Tutorial: single and paired edits in a nanobody against a Rieske domain-containing protein

The target is a Rieske domain-containing protein from Bacteria, and the binder is a nanobody.

Target sequence: MTRHVVATVDQIPPGQRLLVTLAGREIGIFNIAGEYFAVGNRCPHNGASLCKGRVVGLVEASEPGSYQFSRRGEFVRCPWHGWEFDLRTGKSRCEPDRTKVRSYDLKVEPGGALTDDTLRAETFSVSVEQQYVVVEI

Starting nanobody sequence: EVQLQESGGGLVQAGGSLRLSCAASGSTSGIINTGWYRQAPGKQREVVAVINSIDNIYYVDSVKGRFTISRDNAKNTVYLQMNSLKPEDTAVYYCNVLIASGGLREEWGKGTLVTVSS

This is the structural model for those sequences.
Amino acid sequence: MTRHVVATVDQIPPGQRLLVTLAGREIGIFNIAGEYFAVGNRCPHNGASLCKGRVVGLVEASEPGSYQFSRRGEFVRCPWHGWEFDLRTGKSRCEPDRTKVRSYDLKVEPGGALTDDTLRAETFSVSVEQQYVVVEI
Amino acid sequence: EVQLQESGGGLVQAGGSLRLSCAASGSTSGIINTGWYRQAPGKQREVVAVINSIDNIYYVDSVKGRFTISRDNAKNTVYLQMNSLKPEDTAVYYCNVLIASGGLREEWGKGTLVTVSS
């Protein structure tokens, strides 16, 4: 398993996403309201780029007290055929046991906690207090 | 390697406009993310706007509706159009890129000063 520093948190602010290739794998990194997820980028149904898809979730009713967990069901919708994949698990909404994308372990770590050679860039100005998005493959 | 040149900063009165440019040169084919960041005296640097390689755009709340980030791929240049400027926008503005070429790395520009007088 190799850990890859892919960005600072400021480089992927809330609502943003980043498409990277790490160890030959296309990986979509999504920031949803301050929480980060890493999933395989290619829709297994048709090969579309999930990073080009829309993030959708459980729609909370506008009425007070309706739904308390709408953010926990955040999905990315494949842009071509509308299949939805859970950003936390990679599982499809329709066939969660059969159709899925790879889910990758992701952590946000301060620069002072980066104690191995996962930092590949000599030009990354690593700050002890800066927060980095780290993906494990 | 990638080198960044910011331009377009200066002194402007409140309500005015400036357009910042971040021109990238060198081995630019690996750039996957470009952002504008600013640092006011005595404050931490903050993200202002970010555009990625698939044209997904972010703005910090304090500039939404006033600032526009855009990209010209033919010129390897990212712009920040700053309208309705306020004294609170006074800061050094930095361009930053994230590069995926042989590994992930970043480059920073030297910064351009924007001063908004009341």
């Amino acid at each position: 398993m190799t850990r890859h520093v892919v960005a600072t948190v400021d480089q992927i602010p809330p609502g943003q996403r980043l498409l990277v290739t790490l160890a030959g794998r296309e990986i979509g990194i999504f920031n949803i309201a301050g929480e980060y997820f890493a999933v395989g980028n290619r829709c297994p149904h048709n090969g579309a780029s999930l990073c080009k898809g829309r993030v959708v979730g459980l729609v909370e009713a506008s009425e007070p007290g309706s739904y308390q967990f709408s953010r926990r069901g955040e999905f990315v919708r494949c842009p071509w055929h509308g299949w939805e994949f859970d950003l936390r698990t990679g599982k499809s909404r329709c066939e969660p046991d059969r159709t899925k994308v790879r889910s990758y372990d992701l952590k946000v770590e301060p620069g002072g906690a980066l104690t191995d050679d996962t930092l590949r860039a000599e030009t990354f100005s690593v700050s002890v207090e800066q927060q980095y998005v780290v993906v494990e493959i | 390697e990638v080198q960044l040149q910011e331009s377009g900063g200066g002194l402007v009165q409140a309500g005015g406009s400036l357009r910042l440019s971040c021109a990238a040169s060198g081995s630019t084919s690996g750039i996957i993310n470009t952002g504008w960041y600013r640092q006011a005296p005595g404050k931490q640097r903050e993200v202002v706007a970010v555009i990625n390689s698939i044209d997904n755009i972010y703005y910090v709340d304090s500039v939404k509706g006033r600032f526009t980030i855009s990209r010209d791929n033919a010129k390897n240049t990212v712009y920040l159009q700053m309208n309705s400027l306020k004294p609170e926008d006074t800061a050094v503005y930095y361009c930053n890129v994230l590069i995926a070429s042989g590994g992930l790395r970043e480059e920073w520009g030297k910064g351009t000063l924007v001063t908004v007088s009341s």

All structures below, and every gain, loss or tie, are computational estimates rather than laboratory measurements.

The first step takes L98, counting straight along the chain, in the nanobody's CDR3 loop, and makes the edit L98A. The modelled interface deteriorates sharply, so the parent sequence stays as it is. In the parent, L98 rests against the target's L18 and F124, both hydrophobic. Alanine is also nonpolar but much smaller, so it probably fills less of that space. The model gives no reliable placement for A98, so its own contacts cannot be read.

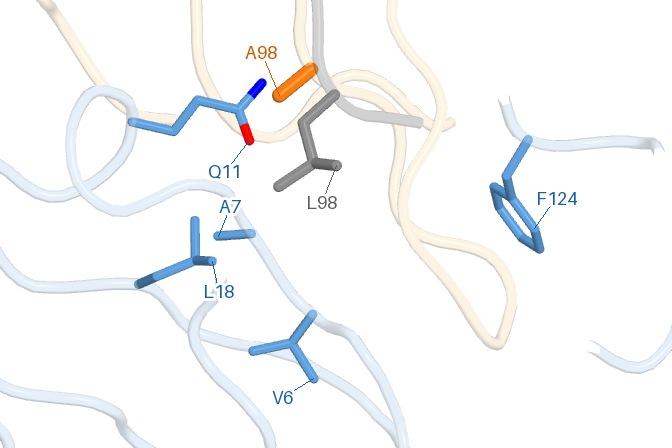
Close-up of L98A, with the old side chain in gray, the new one in orange and target residues, including L18 and F124, in blue. Dashes in these pictures mark polar contacts in a single prediction; the text follows the consensus of the predictions, so the two can differ.

The next step moves to CDR2 with the edit N52R. This variant ranks far lower than the parent sequence, which is kept. N52 uses its side chain for two hydrogen bonds, one to the target's Q16 and one to the backbone of the target's R17. Arginine is longer and positively charged, and a second positive charge near R17 is likely to be unwelcome. The arginine's position is not predicted with confidence.

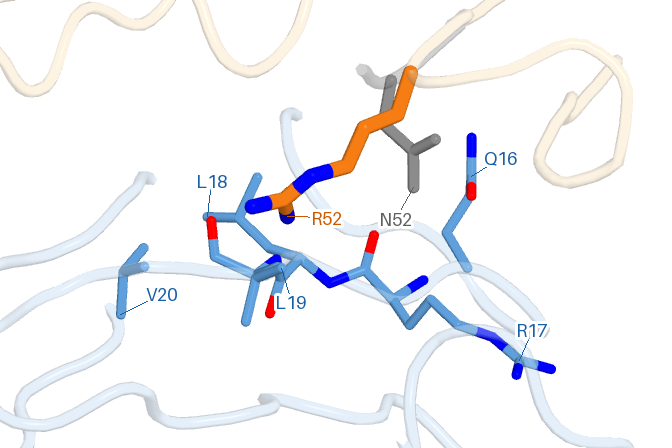
Close-up of N52R, laid onto the pose of the parent, with the target's Q16 and R17 among the residues drawn.

Position 98 comes up again with the edit L98M. By the score it is far inferior to the parent sequence, and L98 remains. Methionine is hydrophobic and close to leucine in size, yet the model cannot place it confidently against the target's L18 and F124. Its longer, unbranched side chain may simply be the wrong shape for this spot.

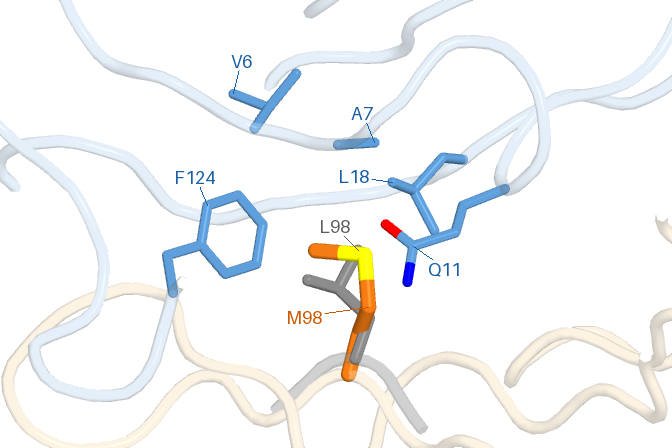
Close-up of L98M, with the target's L18 and F124 among the residues drawn.

Two edits now arrive together: Y58Q in CDR2 and R105H in CDR3. The pair ranks far lower, and neither edit is carried forward. In the parent, Y58 lies against the target's P13, P14 and Q16, while R105 only grazes A121, T123 and F124. Glutamine has no aromatic ring to offer the two prolines, which may matter, but this step alone cannot say which edit does the harm. Neither new side chain is placed reliably.

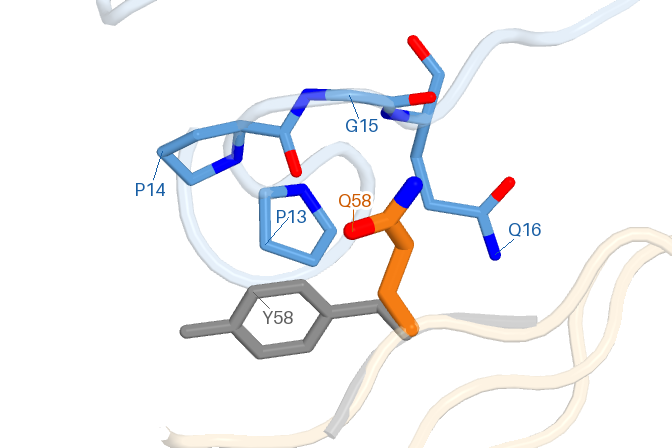
Close-up of Y58Q, laid onto the pose of the parent, with the target's P13, P14 and Q16 among the residues drawn.

Another pair follows: N52Y in CDR2 and E106N in CDR3. The modelled interface deteriorates, though less severely than in the steps so far, and the parent sequence stands. N52 holds the target's Q16 and the backbone of R17. E106 bonds to the target's Q11 through its side chain and to T123 through its own backbone, and also lies against F124. Tyrosine is much bulkier than asparagine, and asparagine is shorter than glutamate, so either edit could disturb these contacts. The model is unsure of both new residues, and the blame cannot be divided.

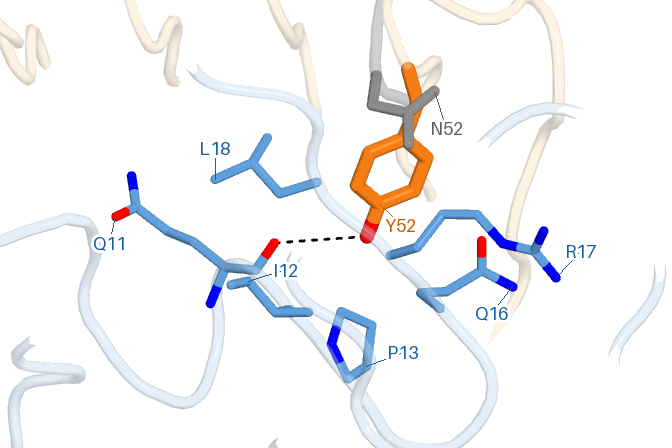
Close-up of N52Y, with the target's Q16 and R17 among the residues drawn.

The edit L98V tries a third hydrophobic side chain at this CDR3 position. It is far inferior by the score, and L98 is retained. Valine is only slightly smaller than leucine, but its pose beside the target's L18 and F124 is again uncertain. Alanine, methionine and valine are all nonpolar, so greasiness alone does not seem to be enough here; the size and shape of leucine appear to count as well.

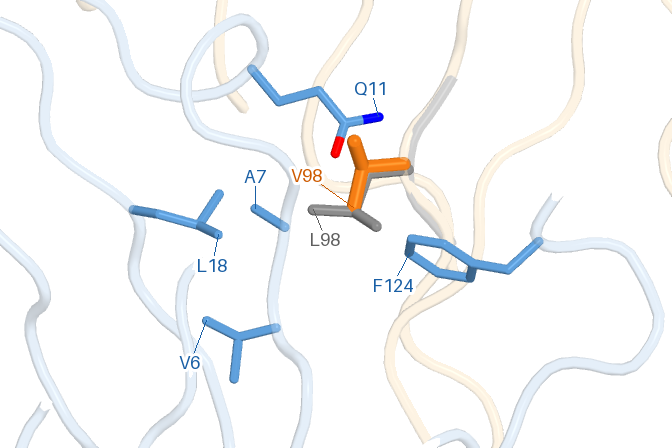
Close-up of L98V, laid onto the pose of the parent, with the target's L18 and F124 among the residues drawn.

A further pair joins N52T in CDR2 with R105A in CDR3. Together they rank far lower, and the parent sequence is unchanged. Threonine is polar but smaller than asparagine and lacks its amide group, so it may not replace both hydrogen bonds, to the target's Q16 and to the backbone of R17. R105 has only slight contact with the target to lose. Still, the edits were modelled together, with neither residue confidently placed, so their effects stay entangled.

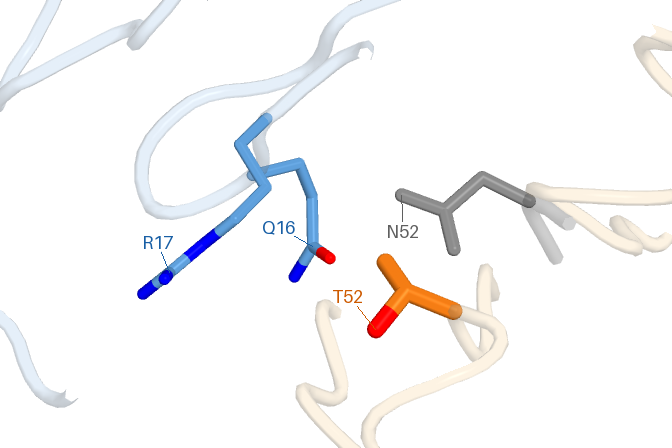
Close-up of N52T, with the target's Q16 and R17 drawn.

In CDR1, the edit is I32M. The modelled interface deteriorates, and I32 is kept. This isoleucine sits against the target's L18. Methionine is also hydrophobic, but it is more flexible, which may make the contact less well defined; the model does not settle on a clear position for it.

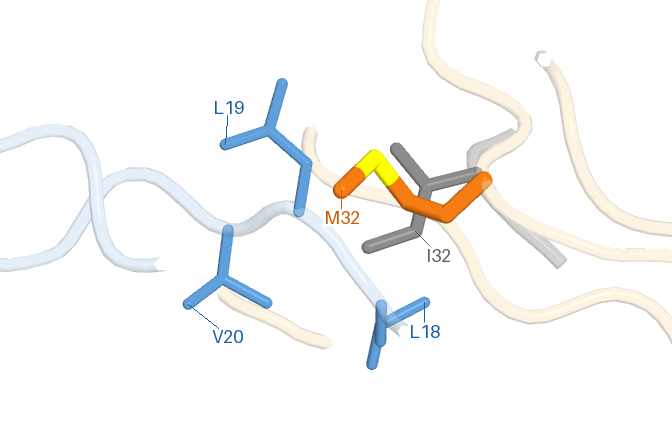
Close-up of I32M, with the target's L18 among the residues drawn.

Next door in CDR1 comes the edit N33T. It ranks far lower than the parent sequence, so N33 stays. The asparagine side chain makes a hydrogen bond to the backbone of the target's Q11. Threonine can also form hydrogen bonds, but it is smaller and has no amide, so it probably cannot stand in. Its modelled position is too uncertain to show what contact, if any, remains.

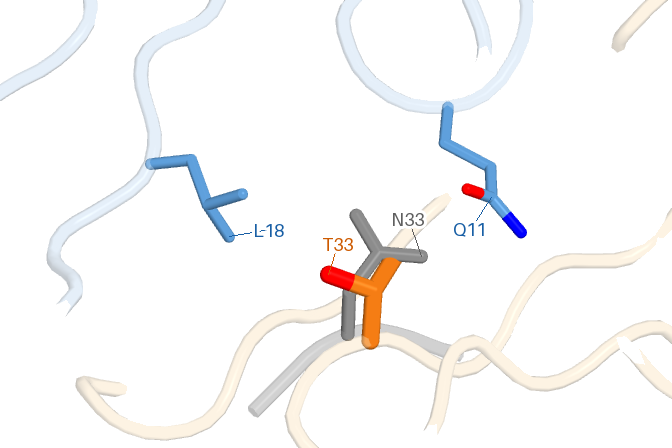
Close-up of N33T, with the target's Q11 and L18 drawn.

Back in CDR2, the edit is I54V. This variant is inferior by the score, and the parent sequence holds. I54 covers the target's R17 and C51. Valine keeps the hydrophobic character but is slightly smaller, so it may cover them less fully, although the model offers no trustworthy pose to check this.

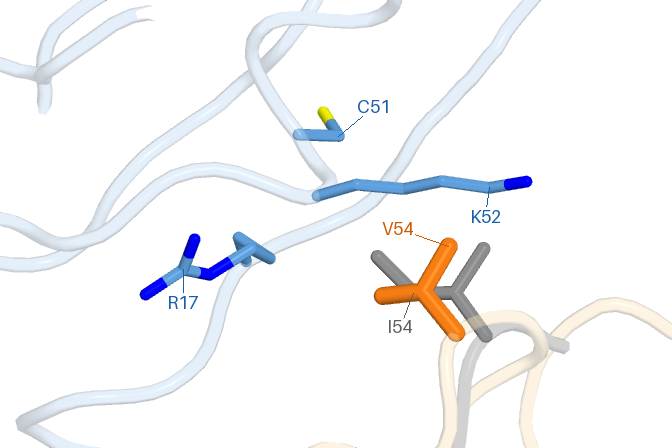
Close-up of I54V, with the target's R17 and C51 among the residues drawn.

The edit R105H now appears in CDR3 by itself. The modelled interface improves, and H105 becomes part of the parent sequence. Arginine had only light contact with the target's A121, T123 and F124, whereas histidine settles against T123. The smaller, ring-shaped side chain may suit this spot better than a long, charged one. The result also suggests that Y58Q was the harmful member of the earlier pair.

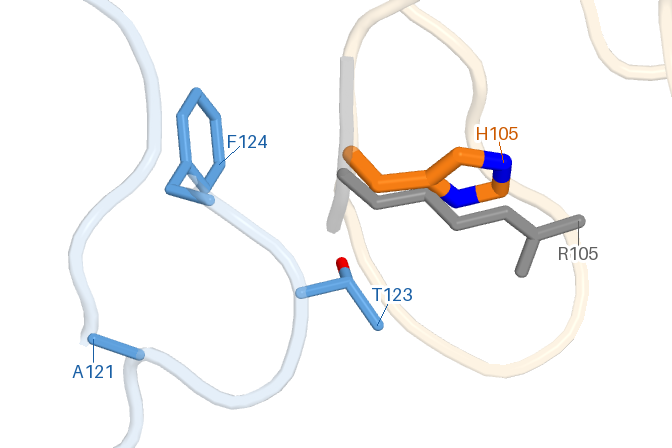
Close-up of R105H, with the target's A121, T123 and F124 drawn.

With H105 in place, the edit G102N is made in CDR3. It ranks level with the parent sequence, and G102 is kept. Glycine had only slight contact with the target's E122, and asparagine finds no steady contact of its own. Elsewhere, the binder's I54 gains contact with the target's K52, while N52 loses its hydrogen bond to Q16. These small changes may roughly cancel.

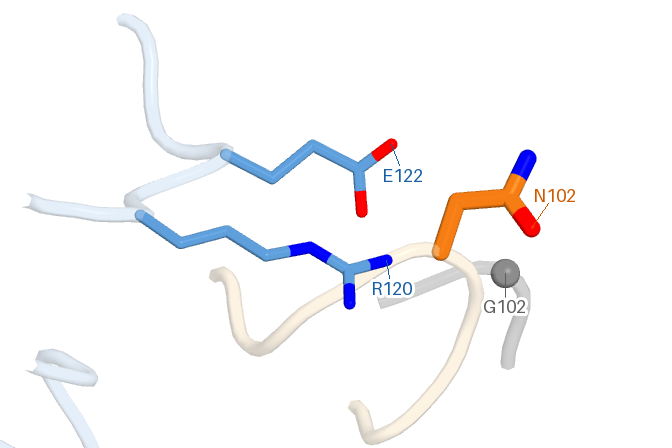
Close-up of G102N, with the target's R120 and E122 drawn.

Another CDR3 edit, L104N, puts a polar side chain in a hydrophobic place. By the score it is neither superior nor inferior, and L104 remains. Leucine lies against the target's V6 and V20, and its backbone bonds to T123. Asparagine gives up the V20 and T123 contacts but bonds to the backbone of V6 and touches F124. The binder's N52 also loses its bond to Q16. The new polar contact may offset part of what is lost.

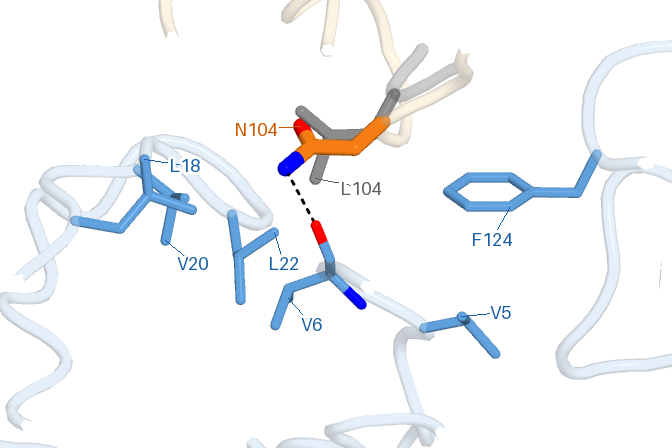
Close-up of L104N, with the target's V6, V20 and F124 among the residues drawn.

The edit N96Q, also in CDR3, keeps the amide group but makes the side chain longer. The modelled interface deteriorates sharply, and N96 is retained. Asparagine forms a hydrogen bond to the target's Q11. Since glutamine carries the same chemical group, the extra length is the likely problem, though its pose is not predicted well enough to confirm this.

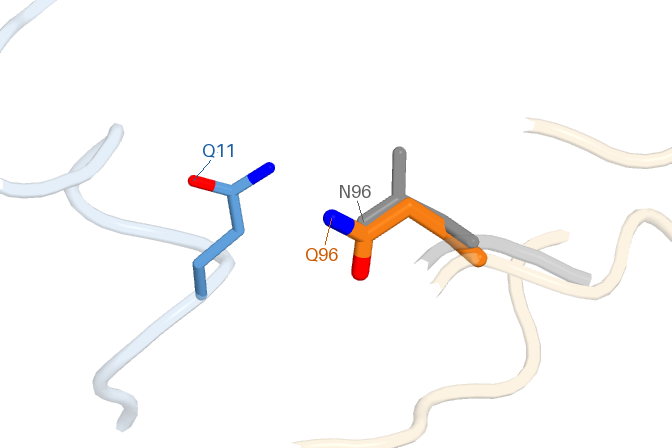
Close-up of N96Q, with the target's Q11 drawn.

Two CDR2 edits come together in I54F and N56D. The pair ranks higher than the parent sequence, and both are carried forward. F54 keeps the contacts with the target's R17 and C51 and adds L19. D56 keeps its backbone bond to Q16 and forms a salt bridge with R17, as suits a negative charge beside a positive one. Elsewhere, the binder's Q44 bonds to the target's E129 and V47 meets D10, while Y58 loses contact with Q16. How much each edit contributes is not known.

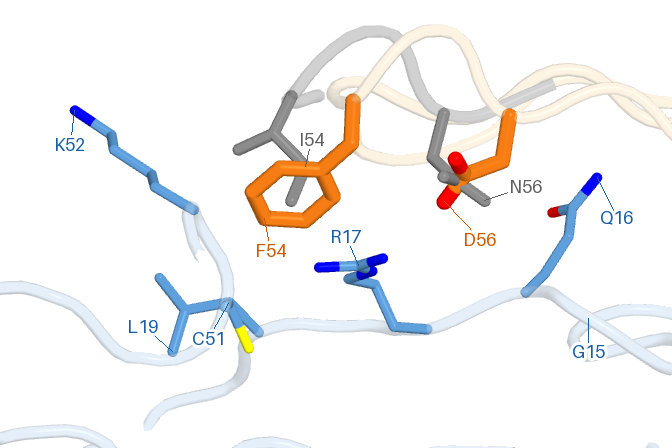
Close-up of I54F and N56D, with the target's Q16, R17, L19 and C51 among the residues drawn.

On this new parent, the edit E106Q removes a negative charge from CDR3. It ranks about the same, and E106 is kept. Glutamine still bonds to the target's Q11 and lies against F124, but the bond to the backbone of S125 goes. Around it, the binder's Y37 gains contact with D10 and Y58 with Q16, while V50 loses its backbone bond to Q16 and D56 its packing there. Glutamine is close to glutamate in size and still polar, which may be why so little changes.

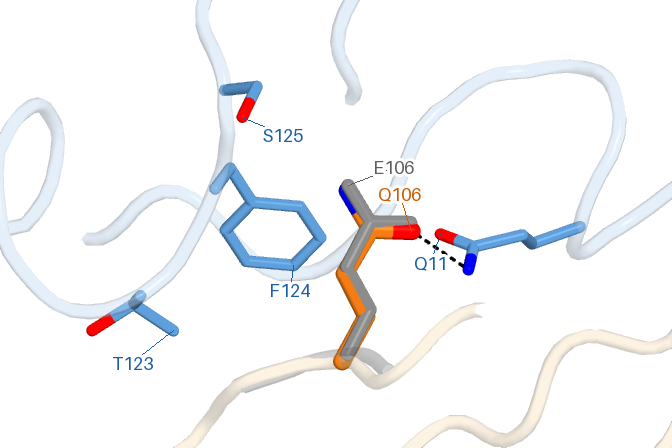
Close-up of E106Q, with the target's Q11, T123, F124 and S125 drawn.

CDR3 is edited again with L104V. This variant is superior by the score, and V104 enters the parent sequence. Valine keeps every contact leucine had: the target's V6 and V20, and the backbone bond to T123. Elsewhere, the binder's Y58 regains Q16, while V50 loses its backbone bond to Q16 and D56 its packing there. This mixed exchange does not clearly explain the gain; a slightly smaller side chain may just fit better.

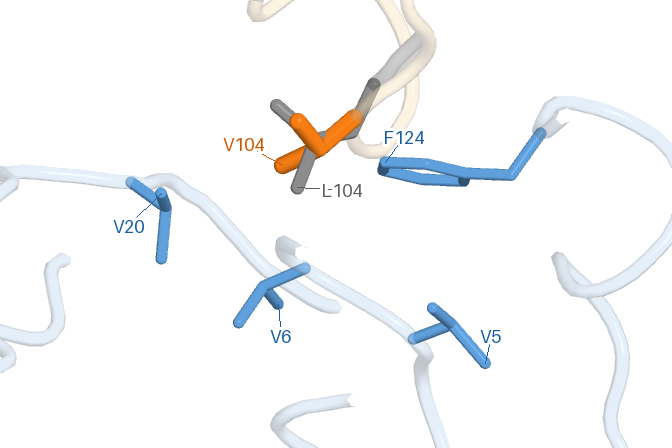
Close-up of L104V, with the target's V6, V20 and F124 among the residues drawn.

The best design therefore carries I54F, N56D, L104V and R105H, and it ranks far higher than the starting nanobody, with a confidently modelled interface.

Best nanobody sequence: EVQLQESGGGLVQAGGSLRLSCAASGSTSGIINTGWYRQAPGKQREVVAVINSFDDIYYVDSVKGRFTISRDNAKNTVYLQMNSLKPEDTAVYYCNVLIASGGVHEEWGKGTLVTVSS

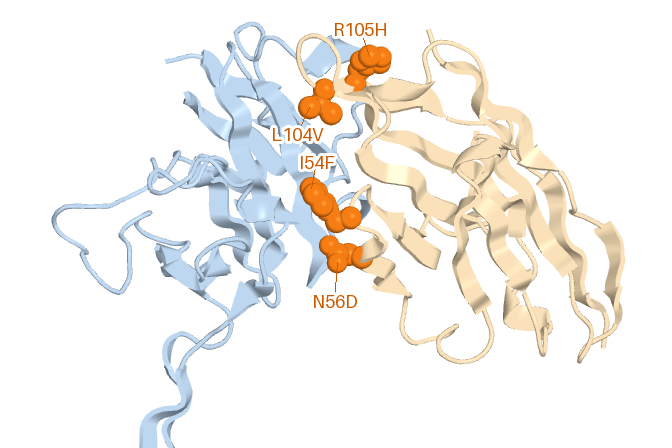
The whole complex, with the target in pale blue, the binder in pale orange and the side chains that differ from the start as orange spheres.

What, then, do the predictions favor against this target? Around the target's Q11, they favor asparagine at binder positions 33 and 96; threonine at 33 and the longer glutamine at 96 both fare far worse. At 106, glutamate and glutamine rank alike, so a polar side chain that reaches Q11 seems to matter more than the charge.

Near the target's L18 and F124, position 98 wants leucine itself, since alanine, valine and methionine all fail badly in the model. Isoleucine at 32 is preferred to methionine. Position 104, beside V6 and V20, is more forgiving: valine ranks above leucine, and even asparagine ties with it.

Around the target's Q16 and R17, asparagine at 52 is the safest choice. Arginine fails there alone, and tyrosine and threonine fail in company with other edits. At 54, valine is worse than isoleucine, while phenylalanine is part of a successful pair with aspartate at 56, whose negative charge suits R17. Tyrosine at 58, beside P13, looks worth keeping, because histidine at 105 helps alone yet fails alongside Y58Q.

The things to avoid are a positive charge at 52, a trimmed side chain at 54 or 98, and the assumption that a similar residue will do the same job. All of this remains a set of predictions, to be tested at the bench.